# Substitutions in a minibinder against a copper-binding protein

The site on this copper-binding protein poses a mixed chemical problem. A loop and a strand expose flexible, nonpolar methionines, while lysines and an arginine lie nearby. A binder has to cover the greasy surface while accommodating the charges and backbone polar groups around it.

Target sequence: MKSLIKLTLATALAIGTVSGAFAQEFTKATVKKVDAKAKKVTLIHEELKSLEMPAMTMVFRVQDDAILEKLKEGANVEFVAERVNGKLTVTQVK

Starting binder, 82 residues: SNEFESEEEIEELFKKFMKLIKRIFYSLLDSEKDRRIFERFMKEHRPHPRYMFQLLRKGDFRELKMMLDNFKEVLLQEIEEN

Here is the predicted structure of the unmutated complex.
């Protein structure tokens, strides 16, 4: 019994690790507007598969000034978004 | 219930949903110019009306509210620029 439980836990951890490695997928977008004071960006984005959202125009928060510097109005970017405290947030930009 | 609804019944409900959204946003918009911006955005799927309707049908009201609030913010940005 104890050995079966250990095997199950090890399998679950291995699956979780692999799934975590594939969780971050970049999405193409055009930067429509940057509000540096509010730390917000408006993106015309392609399908955002990680959040199961279709292509649309959305406002995202940006917490990291280094990320904000990469977002210039009119630019084409690739980004990752997550929910942070229930708010749509850009967490990575290429 | 969803399995037994015809595509025509679903489309009719979507049209009613769109009329409701339009009524809500028209009450917030005072000018014909601003209302035309709203109409353009809805036709361009900026928000995505079919996606919002799916959220409504699933009972995901928290997400639907977030989408509507976000769309309001996008719309006001465009209005301010014009």
């Amino acid at each position: 019994m104890k050995s079966l439980i250990k095997l199950t836990l090890a399998t679950a951890l291995a699956i979780g690790t692999v799934s975590g490695a594939f969780a971050q997928e970049f999405t193409k977008a055009t930067v429509k507007k940057v509000d540096a004071k509010a730390k917000k960006v408006t993106l015309i984005h392609e399908e955002l598969k990680s959040l199961e959202m279709p292509a649309m125009t959305m406002v995202f928060r940006v917490q990291d000034d280094a990320i904000l510097e990469k977002l210039k109005e009119g630019a084409n970017v690739e980004f990752v978004a997550e929910r942070v405290n229930g708010k749509l947030t850009v967490t990575q930009v290429k | 219930s969803n399995e037994f609804e015809s595509e025509e019944e679903i489309e009719e409900l979507f049209k009613k949903f769109m009329k409701l959204i339009k009524r809500i946003f028209y009450s917030l918009l005072d000018s014909e110019k601003d209302r035309r911006i709203f109409e353009r955005f809805m036709k361009e799927h900026r928000p995505h009306p079919r996606y919002m309707f799916q959220l409504l049908r699933k009972g995901d009201f928290r997400e639907l509210k977030m989408m509507l609030d976000n769309f309001k913010e996008v719309l006001l940005q465009e209005i301010e620029e014009n």

All structures and binding effects here are computed rather than measured, and could be mistaken.

The starting binder meets the target through its third and fourth helices. Each mutant is compared with the reference, meaning the best design up to that point.

## Y51L and E73R

Once Y51L and E73R are introduced, the predicted interaction weakens sharply. In the reference, binder Tyr51 lies against target Met53, Pro54 and Met56, while binder Glu73 touches target Val59 and forms a salt bridge with Lys40. The mutant cannot be placed reliably on the target. Leucine offers less surface than tyrosine, and arginine would face a like charge, so either substitution could be responsible.

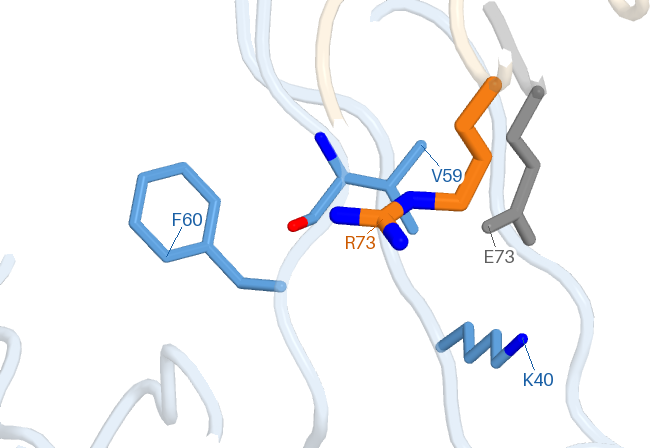
E73R overlaid on the reference pose near target Lys40, Val59 and Phe60, with the old side chain gray, the new one orange and target residues blue. Only one of the repeated predictions is pictured each time, with dashes for its possible hydrogen bonds; the description keeps to bonds found in a majority of the models.

## H45K

H45K produces predicted binding equivalent to the reference. Histidine and lysine at this binder loop position both only graze target Ala55 and Met56, which probably leaves little to gain or lose.

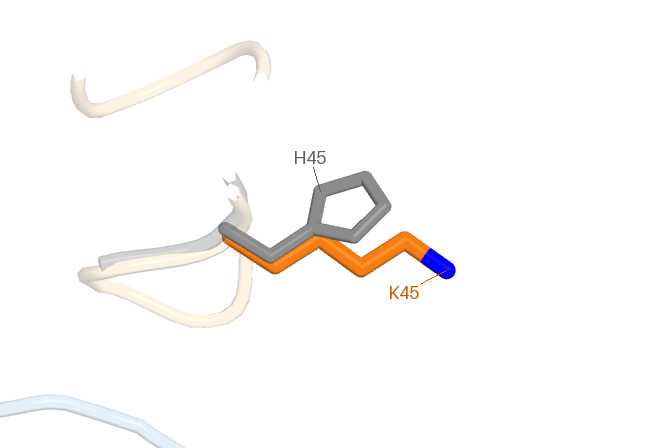
H45K, with no target residue close enough to draw.

## N70M

Here N70M greatly lowers predicted binding. Binder Asn70, in the fourth helix, rests against target Met58 and Val59 and hydrogen-bonds to the Val59 backbone. The mutant has no dependable bound arrangement. Methionine might seem suited to this greasy neighborhood, but it cannot replace the amide's hydrogen bond and may leave a backbone group covered without a partner.

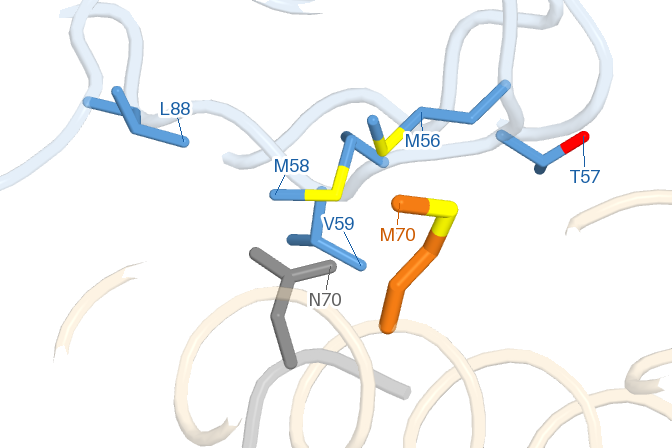
N70M overlaid on the reference pose near target Met56, Thr57, Met58, Val59 and Leu88.

## Y51D

The Y51D mutant is predicted to bind far worse than the reference. The tyrosine ring that covers target Met53, Pro54 and Met56 gives way to a short carboxylate, and no credible complex emerges. Aspartate probably both uncovers the nonpolar patch and pays a price for shedding water beside it.

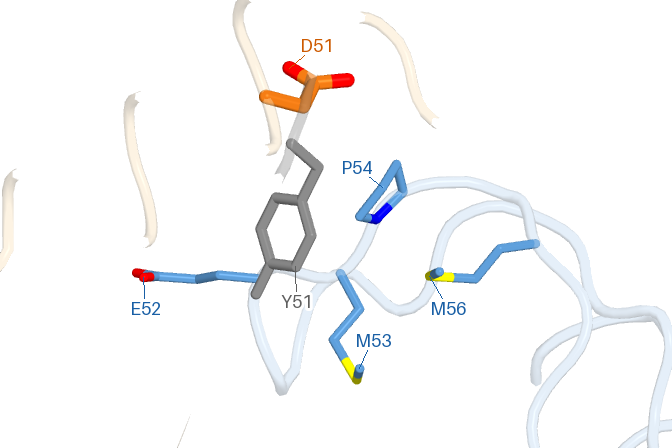
Y51D near target Glu52, Met53, Pro54 and Met56.

## M67W

Introducing M67W greatly lowers the predicted affinity. Binder Met67 nestles among target Met53, Met56 and Met58, whereas tryptophan only brushes Met58. Binder Val74 also loses its contact with Met58, although binder His45 gains one with Thr57. The rigid indole seems unable to fit where a flexible chain does, despite being hydrophobic.

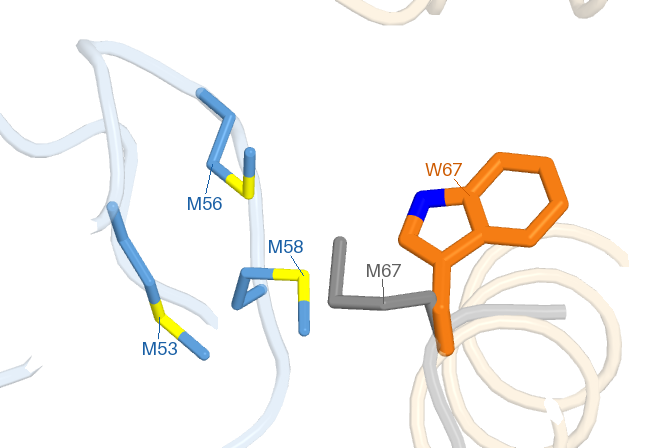
M67W near target Met53, Met56 and Met58.

## P47T

Once P47T is introduced, the predicted interaction strengthens. Binder Pro47, in the third helix, makes no lasting contact, but Thr47 sits against target Pro54 and Met56. The binder also shifts: its His48 leaves Pro54 for target Thr57 and hydrogen-bonds to that residue's backbone. The gain may come from the added packing, from releasing proline's backbone constraint, or both. This mutant becomes the reference.

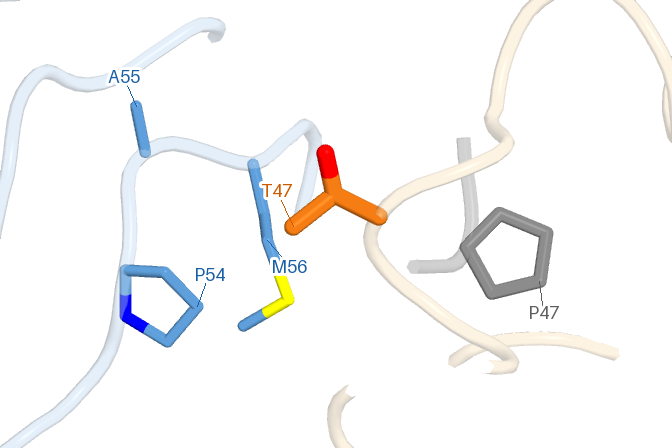
P47T near target Pro54, Ala55 and Met56, with the old binder overlaid on the new pose.

## H48A and L55S

H48A with L55S produces tighter predicted binding than the reference. Binder His48 contacts target Met56 and Thr57, including the backbone hydrogen bond, while Ala48 only skims Met56. Binder position 55, also in the third helix, stays clear of the target as either leucine or serine.

The contacts do not explain the gain. The binder shifts again, perhaps into a better fit, but neither substitution can be credited alone. Both are carried forward with P47T as the new reference.

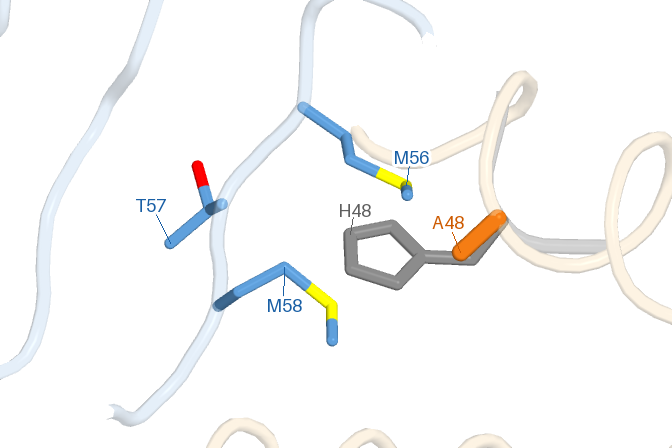
H48A near target Met56, Thr57 and Met58.

## V74F

Here V74F sharply lowers predicted binding. In the reference, binder Val74 only lightly contacts target Thr57, Met58 and Val59, and with phenylalanine the placement of the binder becomes uncertain. Light contact need not mean spare room: the ring probably crowds the fourth helix away from the target strand.

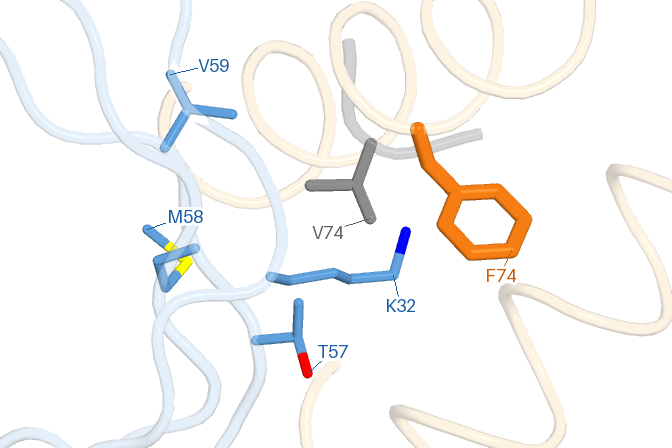
V74F overlaid on the reference pose near target Lys32, Thr57, Met58 and Val59.

## N70H

The N70H mutant is predicted to bind far worse than the reference. Binder Asn70 still contacts target Met58 and Val59 and bonds to the Val59 backbone, but histidine yields no trustworthy complex. Histidine can form hydrogen bonds, so this result and N70M together suggest that the position needs asparagine's compact size and geometry.

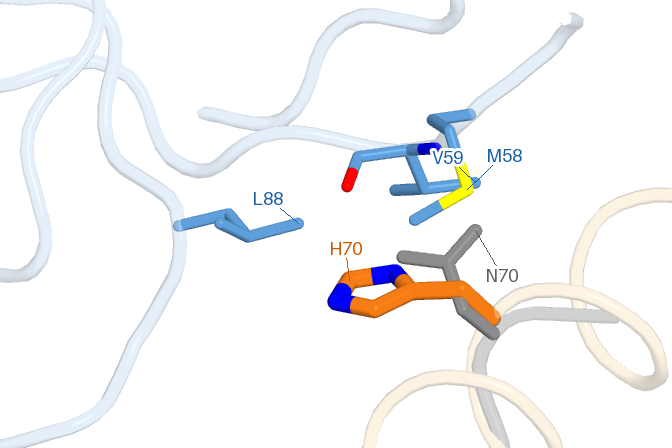
N70H overlaid on the reference pose near target Met58, Val59 and Leu88.

## M66L

Introducing M66L leaves the predicted affinity about the same. Methionine and leucine at this fourth-helix position both rest against target Leu88, so a similarly sized nonpolar side chain appears sufficient. The reference keeps Met66.

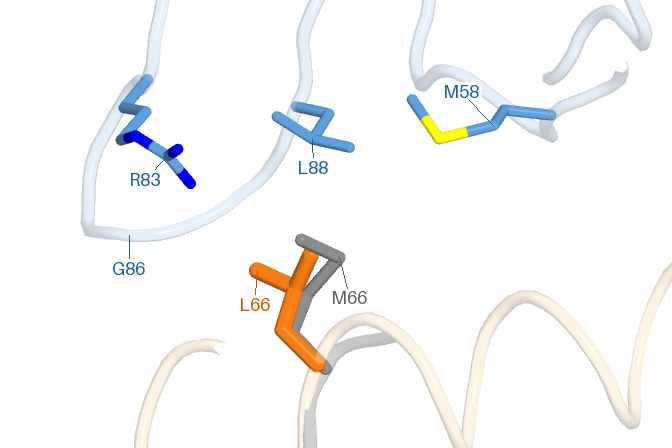
M66L near target Met58, Arg83, Gly86 and Leu88.

## R40L

Once R40L is introduced, the predicted interaction persists essentially unaltered. Neither side chain at this position in the binder's second helix engages the target, which may be why removing the charge matters little.

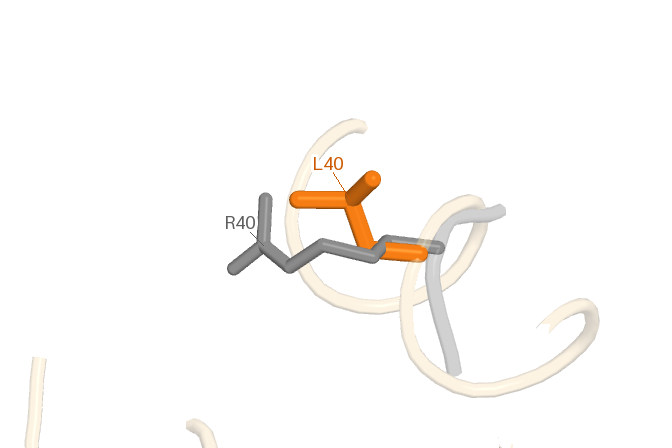
R40L, with no target residue within drawing range.

## K22R and E80A

K22R with E80A produces predicted binding comparable to the reference. Binder position 22 remains outside the interface, while alanine removes the salt bridge from binder Glu80 to target Lys33. That peripheral ion pair seems dispensable, possibly because water competes well for exposed charges.

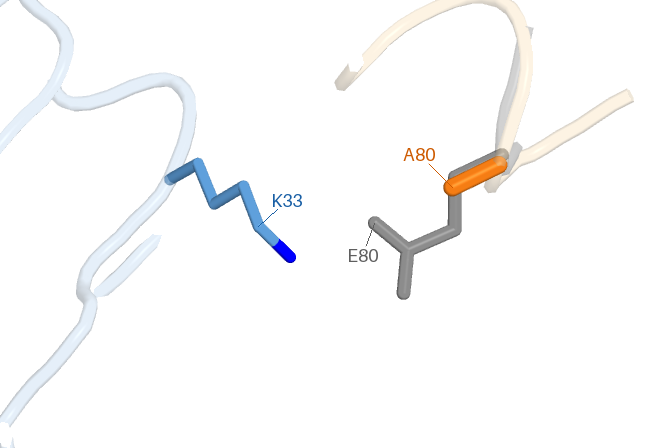
E80A near target Lys33.

## F61Y

Here F61Y keeps predicted binding steady. Although binder Phe61 belongs to the fourth helix, it makes no sustained contact with the target, and the added hydroxyl finds no partner there.

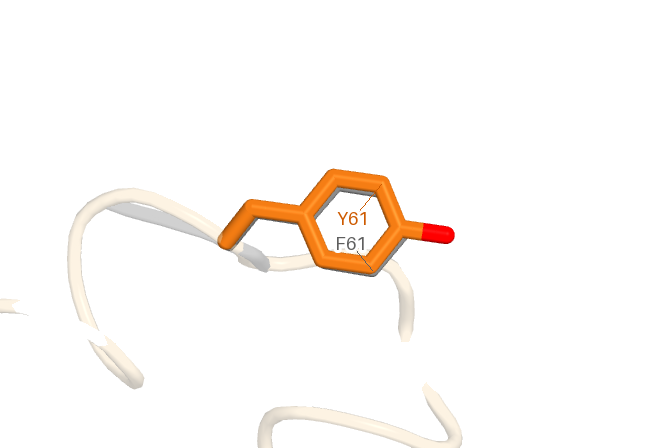
F61Y, with no target residue near enough to show.

## L20I and K22R

The mutant carrying L20I and K22R is predicted to bind about as well as the reference. Both substitutions preserve side-chain character in the binder's first helix, and neither position reaches the target before or after.

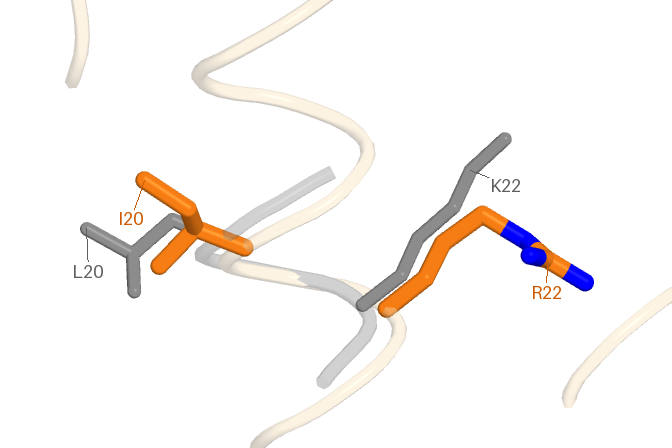
L20I and K22R, with no target residue close enough to draw.

## K16R and S27A

Introducing K16R and S27A preserves the predicted affinity. One substitution keeps a positive charge and the other removes a hydroxyl, both at first-helix positions that stay out of the interface.

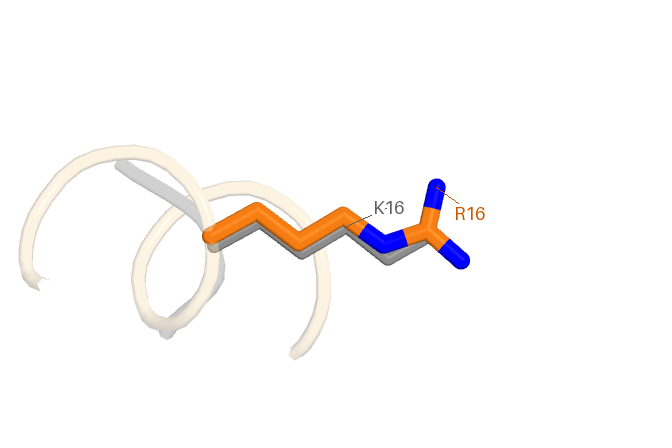
K16R, with no target residue within drawing range.

## F61Y and M66L

Once F61Y and M66L are combined, the predicted interaction is essentially unchanged. Binder Leu66 maintains the contact with target Leu88, and Tyr61 remains unengaged, just as when each is tested alone.

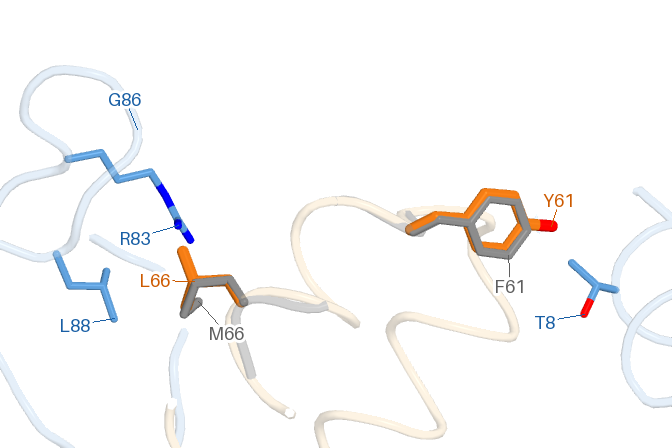
M66L and F61Y with target Thr8, Arg83, Gly86 and Leu88, the old binder overlaid on the new pose.

## T47A and Y51R

T47A with Y51R produces far looser predicted binding than the reference. Binder Thr47 and Tyr51 together cover target Pro54 and Met56, with Tyr51 also reaching Met53. The mutant has no reliable bound position. Alanine shortens one contact and arginine brings charge to a nonpolar patch. Their effects cannot be separated, although every mutant lacking Tyr51 fares badly.

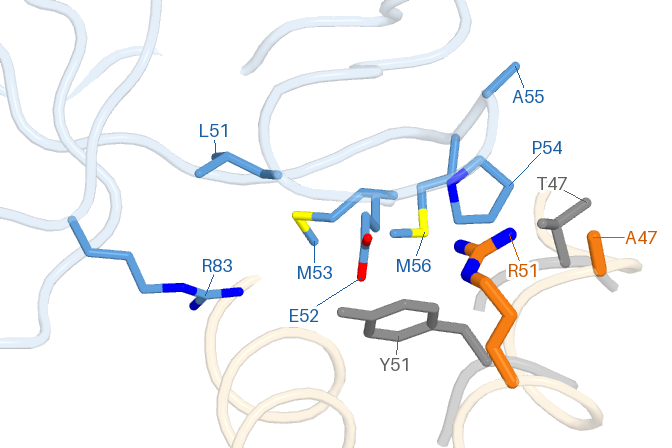
Y51R and T47A overlaid on the reference pose near target Leu51, Glu52, Met53, Pro54, Ala55, Met56 and Arg83.

## K15R and M66L

Here K15R and M66L keep predicted binding level with the reference. Binder position 15, in the first helix, does not engage the target as lysine or arginine, and Leu66 again takes over the contact with target Leu88.

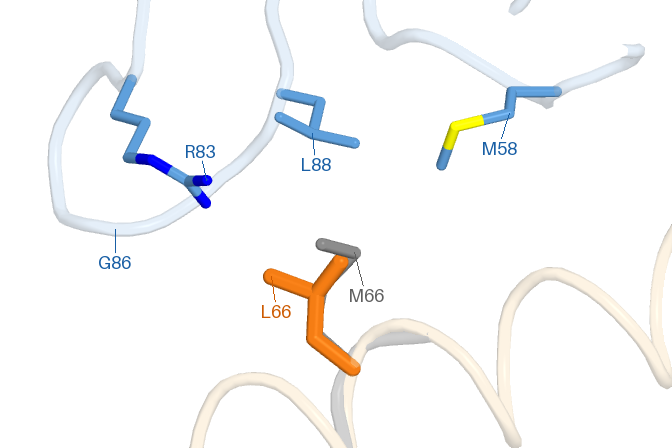
M66L near target Met58, Arg83, Gly86 and Leu88.

## The final design

The best design carries P47T, H48A and L55S. It is predicted to bind far better than the starting binder, and its interface is modelled with confidence.

Final sequence: SNEFESEEEIEELFKKFMKLIKRIFYSLLDSEKDRRIFERFMKEHRTAPRYMFQSLRKGDFRELKMMLDNFKEVLLQEIEEN

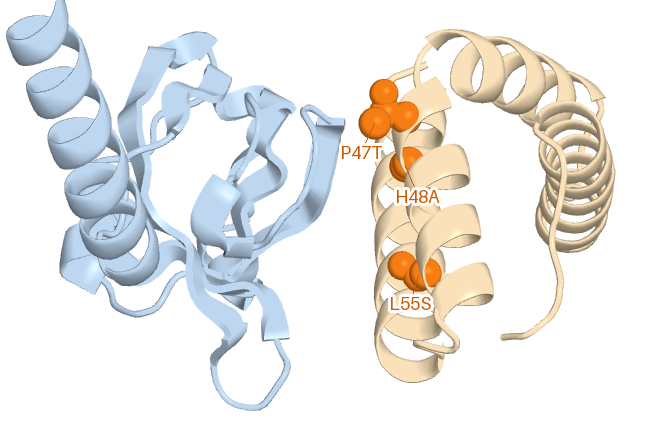
The final complex, with the target pale blue, the binder pale orange and side chains that differ from the start as orange spheres.

## What the target wants from a binder

The predictions favor close-fitting cover of the target's methionine-rich surface. On the binder, that means aromatic Tyr51 over target Met53, Pro54 and Met56, threonine rather than proline at position 47, and flexible Met67 against target Met56 and Met58. Position 66 accepts methionine or leucine against target Leu88. Within this nonpolar surface, binder Asn70 supplies a compact amide for the backbone of target Val59. Ala48 and Ser55 are favored as a pair, for reasons that remain unclear.

Around this core, the model pairs binder Glu63 with target Arg83, Glu73 with Lys40, Glu78 and Glu81 with Lys32, and Glu80 with Lys33, while binder Gln77 hydrogen-bonds to target Thr42. The Glu80 bridge appears optional, and the others are not tested individually.

The predictions disfavor charge at binder position 51, bulky rings at 67 and 74, and methionine or histidine at 70. The substitutions tried in the first two helices make little predicted difference.